Designing a minibinder for a DUF2299 domain-containing protein

The target is a DUF2299 domain-containing protein from Nitrosocosmicus.

Target sequence: MEMTDDNKEFIFNSITQWLRDSNFIISEEKVTVVTSEFYAKAILTSDQEHILEIVSSSGIETRFMLRVRVHVSEQQLEMYESLEPKEKLTLDDKTSSVIYPQGQSFVIKDIFALLEKIASIEPKSIDAKHEFLQNVLNLFESARRLEINFKEFFSNHTRKN

Starting binder, the first reference: NYEGMSPKDRRKAEWLDAAIEFSKAIVENGKDKMSDDELLKAVAEAEFYIRAKEEFLEWVASQ

Modelled complex:
Amino acid sequence: MEMTDDNKEFIFNSITQWLRDSNFIISEEKVTVVTSEFYAKAILTSDQEHILEIVSSSGIETRFMLRVRVHVSEQQLEMYESLEPKEKLTLDDKTSSVIYPQGQSFVIKDIFALLEKIASIEPKSIDAKHEFLQNVLNLFESARRLEINFKEFFSNHTRKN
Amino acid sequence: NYEGMSPKDRRKAEWLDAAIEFSKAIVENGKDKMSDDELLKAVAEAEFYIRAKEEFLEWVASQ
């Protein structure tokens, strides 16, 4: 019977092992106190600019939140929140072109800019490791592209202030 | 509570406390009513603010 095969702990341990085997260092690994059972931070040793966060939830066996911070300055975020609707739409369209094809979400929380993706993990699939790692690398690439887009967009706008 | 912190830093710490409690309440009040994706997003939100507060307090202590 399938009920003993794919539990959350096994999937999470598979994910963290895939990361360790793929030149990531797991810098933090916790059982969280909210309804999440597992949390991890991972850093790619060849690229230490971005940190991957992985969040799970109690009762959700095969889906995980993957999250990466986008390095935009507090000033850039303040300017973004002050944009007129037409200007904000222009920048949001550029953001959408990066994240929409990848099924990613971009959210701003106070002074933090985040890229997120909910990933489904089927650990018995022969493609599961590759798909997971590709999702992670795509998040890093998207973060770099958004950082460039913000820098370019606001370099023109700082002259108006 | 945050004795010895500047007024600006104290306000931010208190805002993070409120964000944590609000986001935790959304998870607790909604966990039997949300879709899996909605619940995962709510949990990730709570975990974000918990960690944001940890990072902020570490930064304050390093000043």

All structures and binding effects here are computed predictions, not measurements.

1. Is the Ala46Leu, Arg51Leu variant predicted to enhance binding? Result: No, it reduces predicted binding. In the binder's second helix, Leu46 gains contact with target Thr35. Leu51 still meets target Tyr39 but gives up arginine's hydrogen bond to it and salt bridge to target Glu28. Those polar losses may outweigh the added packing.

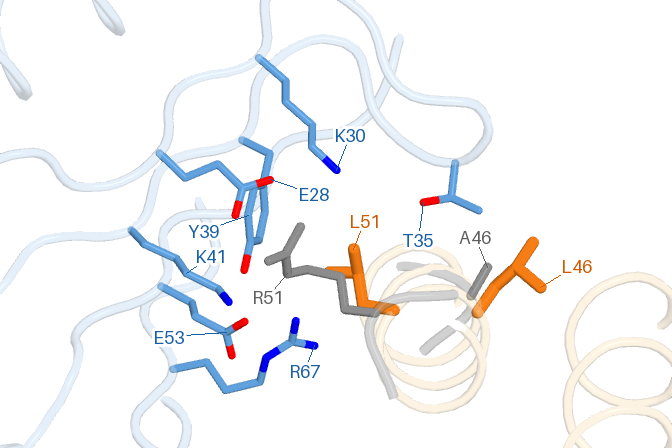
Arg51Leu and Ala46Leu near target Glu28, Thr35 and Tyr39, with old side chains gray, new ones orange and target residues blue. These views use one predicted model apiece and draw its polar contacts as dashes; some don't hold up in repeat predictions, and the text doesn't count them.

2. What is the predicted verdict on Phe48Arg with Glu55Val? Result: Strongly detrimental. The model cannot place this variant reliably. In the reference, binder Phe48 lies against target Arg67, Lys109, Phe112 and Leu114, while binder Glu55 pairs with target Lys41 and Arg69. Adding positive charge and removing negative charge plausibly both suit this basic surface poorly.

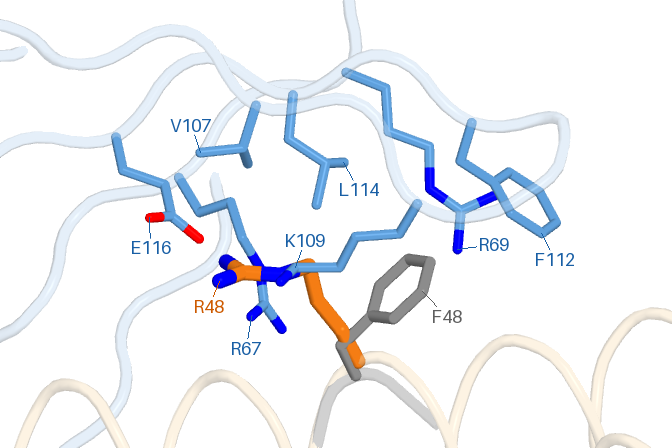
Phe48Arg, laid onto the reference pose, near target Arg67, Lys109, Phe112 and Leu114.

3. Were the binder to carry Lys12Arg and Ala52Ile, how would it fare? Result: Likely better than the reference, which it replaces. In the first helix, Lys12 only grazes target Ile111, whereas Arg12 forms a salt bridge with target Asp110. In the second, the larger Ile52 keeps alanine's contact with target Phe112 and also reaches Asp110. Either edit could supply the gain.

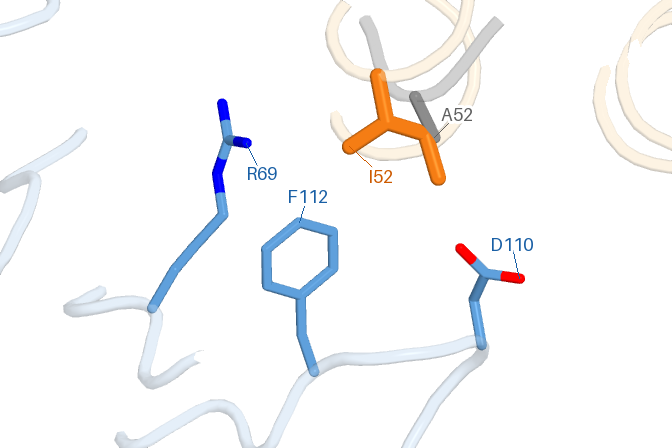
Ala52Ile beside target Arg69, Asp110 and Phe112.

4. Determine whether predicted binding rises after Lys31Arg. Result: Yes, it rises, and this variant becomes the reference. Lys31, in the binder's first helix, has no consistent partner, and Arg31 merely brushes target Thr35. Some contacts elsewhere disappear, so the contacts do not explain the improvement.

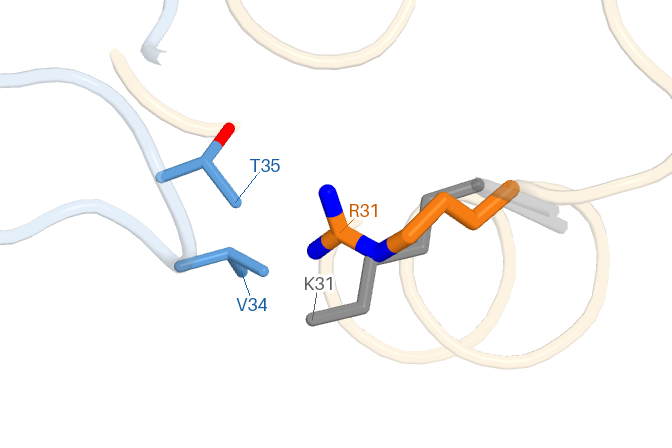
Lys31Arg near target Val34 and Thr35.

5. Suppose Asp37Met and Arg51Tyr were present. Would this be a poorer binder? Result: Yes, it is predicted to be much poorer. Binder Met37 retains contact with target Ile118 but loses aspartate's salt bridge to target Arg63. Binder Tyr51 rests against target Lys41 and Glu53, without arginine's bridges to target Glu29 and Glu53. As in variant 1, an uncharged residue 51 accompanies a decline, though neither variant isolates it.

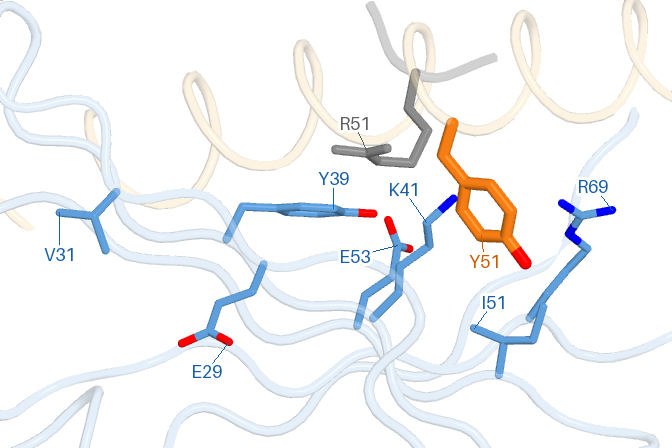
Arg51Tyr among target Glu29, Tyr39, Lys41 and Glu53.

6. Is predicted binding lost with Glu47Lys? Result: Yes, it declines sharply, and no dependable pose emerges. Glu47, midway along the binder's second helix, lies against target Val33, Tyr39 and Val55 and forms a salt bridge with target Arg67. Reversing its charge probably turns that attraction into repulsion. This lone edit shows how sensitive the position is.

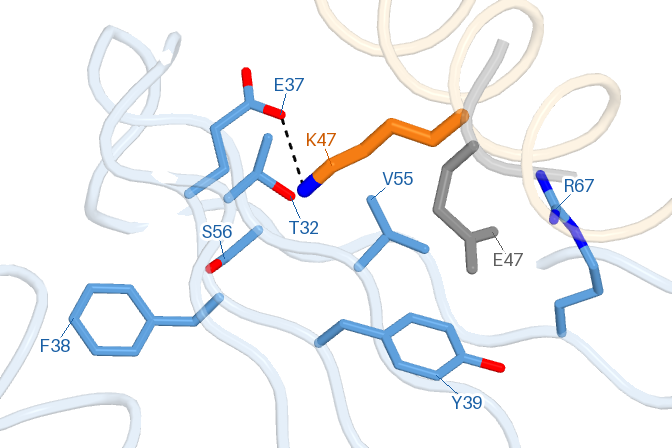
Glu47Lys near target Tyr39, Val55 and Arg67.

7. Is the Asp36Phe, Glu47Val variant predicted to enhance binding? Result: No, it greatly reduces predicted binding and leaves the placement uncertain. Binder Asp36 touches the target's loop residue Ile60 in the reference, and the effect of a ring there is unknown. Binder Val47 cannot bridge to target Arg67, suggesting that a hydrophobic side chain is no substitute for the acid.

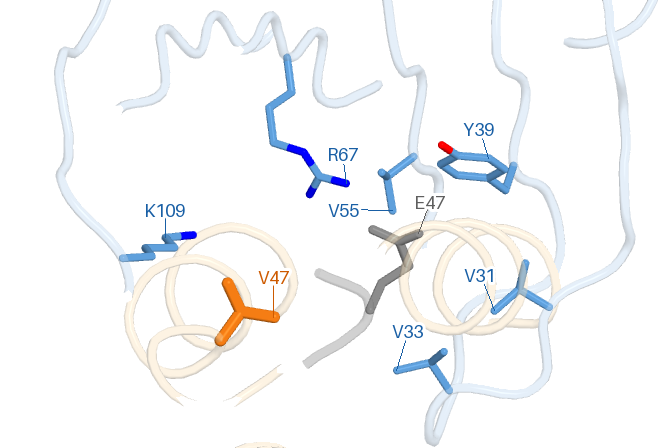
Glu47Val, laid onto the reference pose, near target Val33, Tyr39, Val55 and Arg67.

8. What is the predicted verdict on Glu47Arg with Glu55Val? Result: Strongly detrimental, with no trustworthy pose. The edits remove the binder acids that pair with target Arg67 and Arg69, respectively. Given variant 6, a positive residue 47 could account for the decline alone, so the cost of Val55 stays unclear.

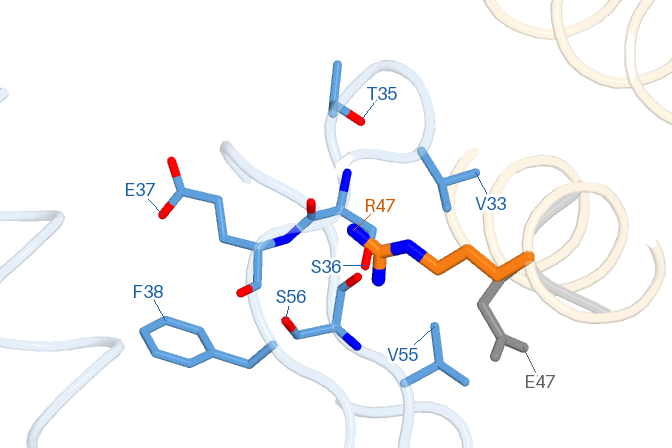
Glu47Arg, laid onto the reference pose, near target Val33, Phe38 and Val55.

9. Were the binder to carry Glu28Gln and Phe48Lys, how would it fare? Result: Likely far worse than the reference. It docks differently, and binder Gln28 lacks glutamate's contact with target Val34. Binder Lys48 touches target Lys109 and pairs with Asp110, but abandons target Arg67, Phe112 and Leu114. Together with variant 2, this suggests that the site prefers an aromatic ring to a positive charge.

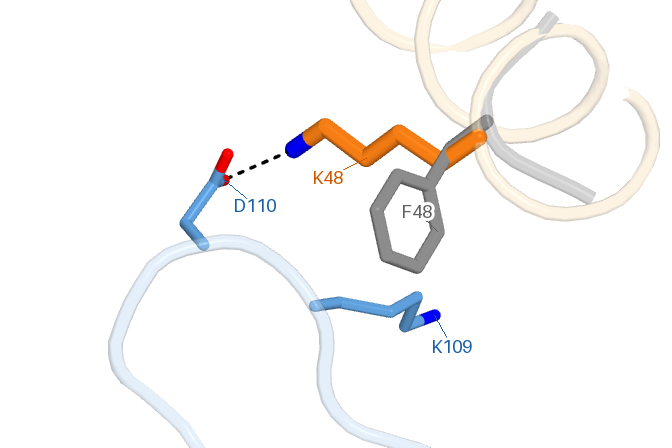
Phe48Lys near target Lys109 and Asp110, with the old binder laid onto the new pose.

10. Determine whether predicted binding rises after Lys24Gln and Ala44Asp. Result: No, it falls steeply, and the pose changes. In the reference, binder Lys24 touches target Val34, while binder Ala44 nestles against target Val55 and Met65, with a backbone hydrogen bond to target Arg67. Neither replacement keeps a stable contact. Aspartate is probably too large and polar for alanine's close hydrophobic fit.

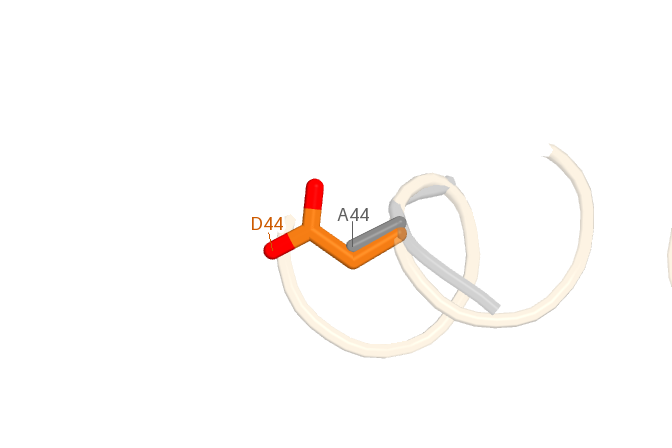
Ala44Asp, with the old binder laid onto the new pose and no target residue close enough to draw.

11. Suppose Ala44Leu and Glu47Trp were present. Would this be a poorer binder? Result: Yes, it is predicted to be far poorer, with no reliable placement. Binder Leu44 may crowd target Val55 and Met65, while bulky Trp47 forfeits the bridge to target Arg67. Every earlier replacement of Glu47 also fares badly, so leucine's share is uncertain.

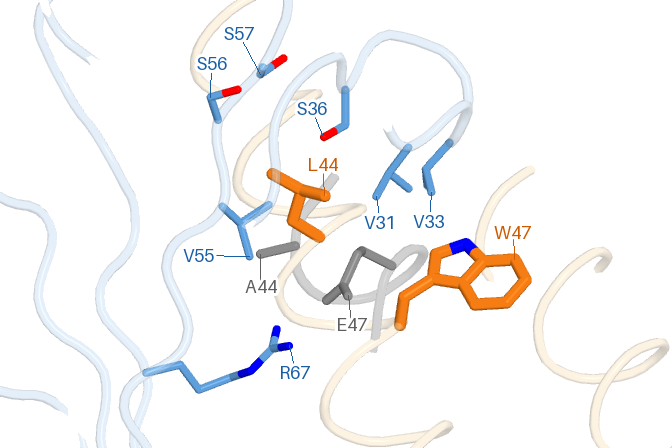
Glu47Trp and Ala44Leu, laid onto the reference pose, near target Val33, Val55 and Arg67.

12. Is predicted binding lost with Trp15Lys and Lys41Arg? Result: No, it improves, and this variant becomes the reference. Binder Arg41 preserves lysine's packing against target Met65 and Ile118 and adds a salt bridge to target Glu116. Binder Lys15 gives up tryptophan's contact with target Asp110, but other first-helix residues engage: Lys8 with target Glu74, Arg12 with Ile111 and Leu16 with Asp110. Either the new bridge or this rearrangement may help.

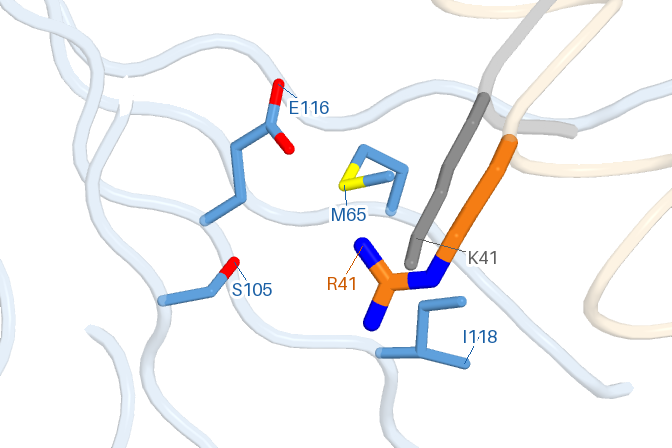
Lys41Arg beside target Met65, Glu116 and Ile118.

13. Is the Asp36Gln, Arg41Glu variant predicted to enhance binding? Result: No, predicted binding is essentially unaltered, and the reference stays. Binder Glu41 keeps contact with target Met65 but loses Glu116 and Ile118. Binder Gln36 trades target Ile60 for contact with Arg63 and a hydrogen bond to the backbone of Gly59. These changes may cancel, or the Glu116 bridge may matter little.

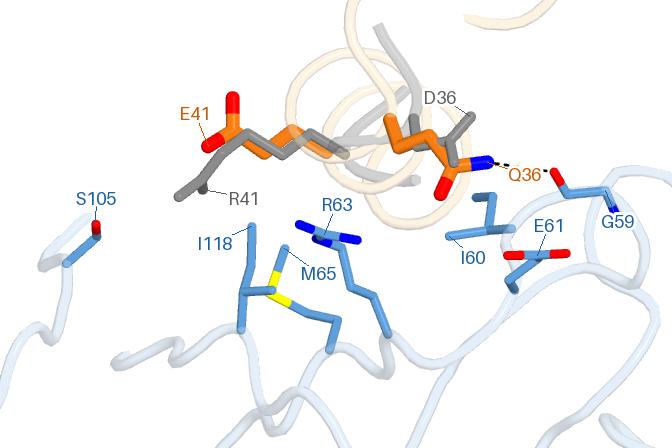
Arg41Glu and Asp36Gln near target Gly59, Ile60, Arg63, Met65 and Ile118.

14. What is the predicted verdict on Arg31Tyr with Asp37Asn? Result: Neutral, so neither edit is kept. Binder Arg31, which in this reference pairs with target Glu37 and lies against Phe38, gives way to a tyrosine with no lasting partner. Binder Asn37 still touches target Ile118 and replaces the salt bridge to Arg63 with a hydrogen bond, which apparently suffices.

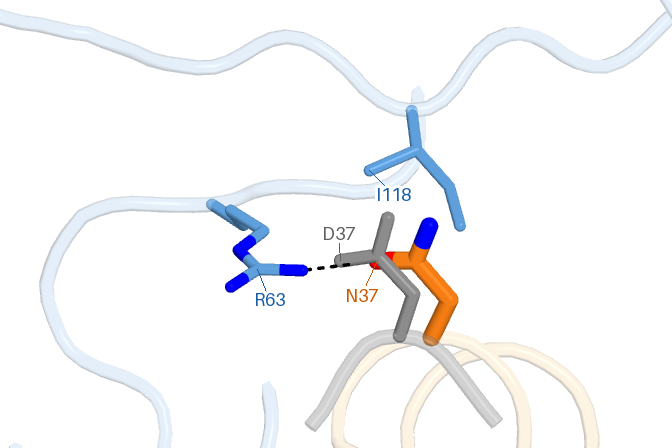
Asp37Asn beside target Arg63 and Ile118.

15. Were the binder to carry Glu45Lys and Glu55Trp, how would it fare? Result: Likely far worse than the reference. The pose shifts, and the binder's salt bridges from Glu45 to target Lys109 and from Glu55 to target Arg69 vanish. Lys45 now meets Lys109, a like charge, and Trp55 leans on target Phe112. That packing apparently cannot offset the poorer charge match.

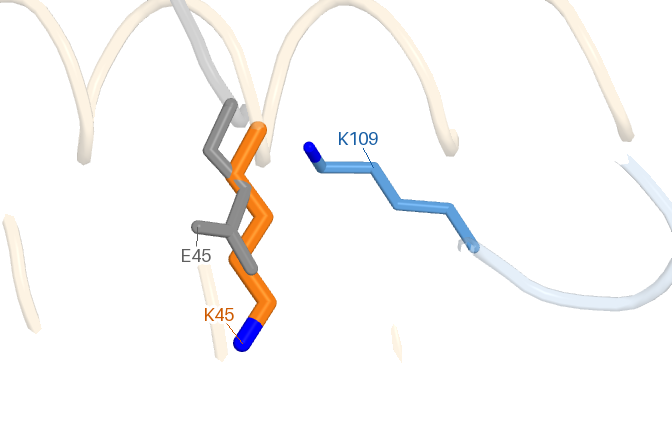
Glu45Lys beside target Lys109.

16. Determine whether predicted binding rises after Arg31Ser and Glu45Leu. Result: No, it stays roughly flat, and the reference stands. Binder Ser31 loses arginine's contacts with target Glu37 and Phe38. Binder Leu45 exchanges the bridge to target Lys109 for hydrophobic contact with Phe112. That bridge thus looks replaceable, so variant 15 more likely suffers from the added positive charge, the loss of Glu55, or both.

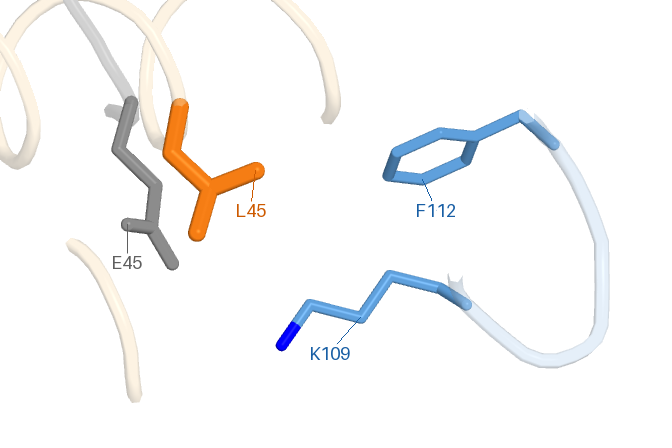
Glu45Leu near target Lys109 and Phe112.

The best design is variant 12, which carries Lys12Arg, Trp15Lys, Lys31Arg, Lys41Arg and Ala52Ile. It is predicted to bind far better than the starting binder, with a confidently modelled interface.

Final sequence: NYEGMSPKDRRRAEKLDAAIEFSKAIVENGRDKMSDDELLRAVAEAEFYIRIKEEFLEWVASQ

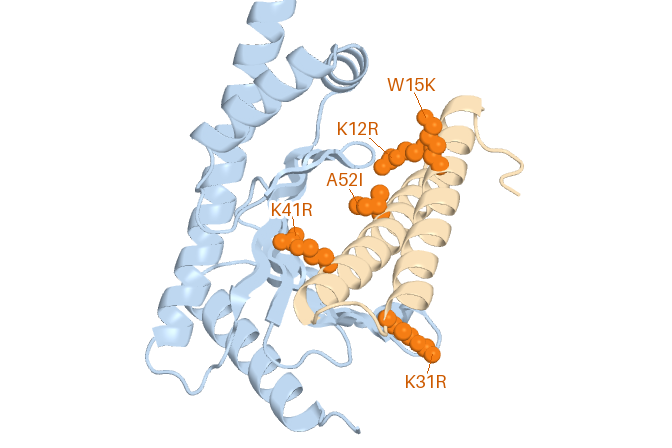
The whole final complex, with the target pale blue, the binder pale orange and side chains that differ from the start as orange spheres.

What does this target want from a binder? The predictions favor a helix laid across its strands, with a hydrophobic center. Binder Leu40, never edited, packs against target Phe64, Met65 and Ile118. Small Ala44 fits against target Met65, aromatic Phe48 against Phe112 and Leu114, and Ile52 against Phe112.

Around this center, the predictions favor matched charges. The clearest case is binder Glu47 opposite target Arg67. Paired edits also support keeping binder Glu55 opposite target Arg69, and binder Arg51 near target Glu28 and Glu53. Binder Arg12 and Arg41, facing target Asp110 and Glu116, each arrive in an improved variant, though neither is shown to be essential.

Binder positions 31, 36, 37, 41 and 45 tolerate some substitutions, with glutamine serving at 36, asparagine at 37 and leucine at 45. The predictions argue against replacing Glu47 and, less directly, against enlarging Ala44, removing the charges at 51 or 55, or placing a positive charge at 45 or 48.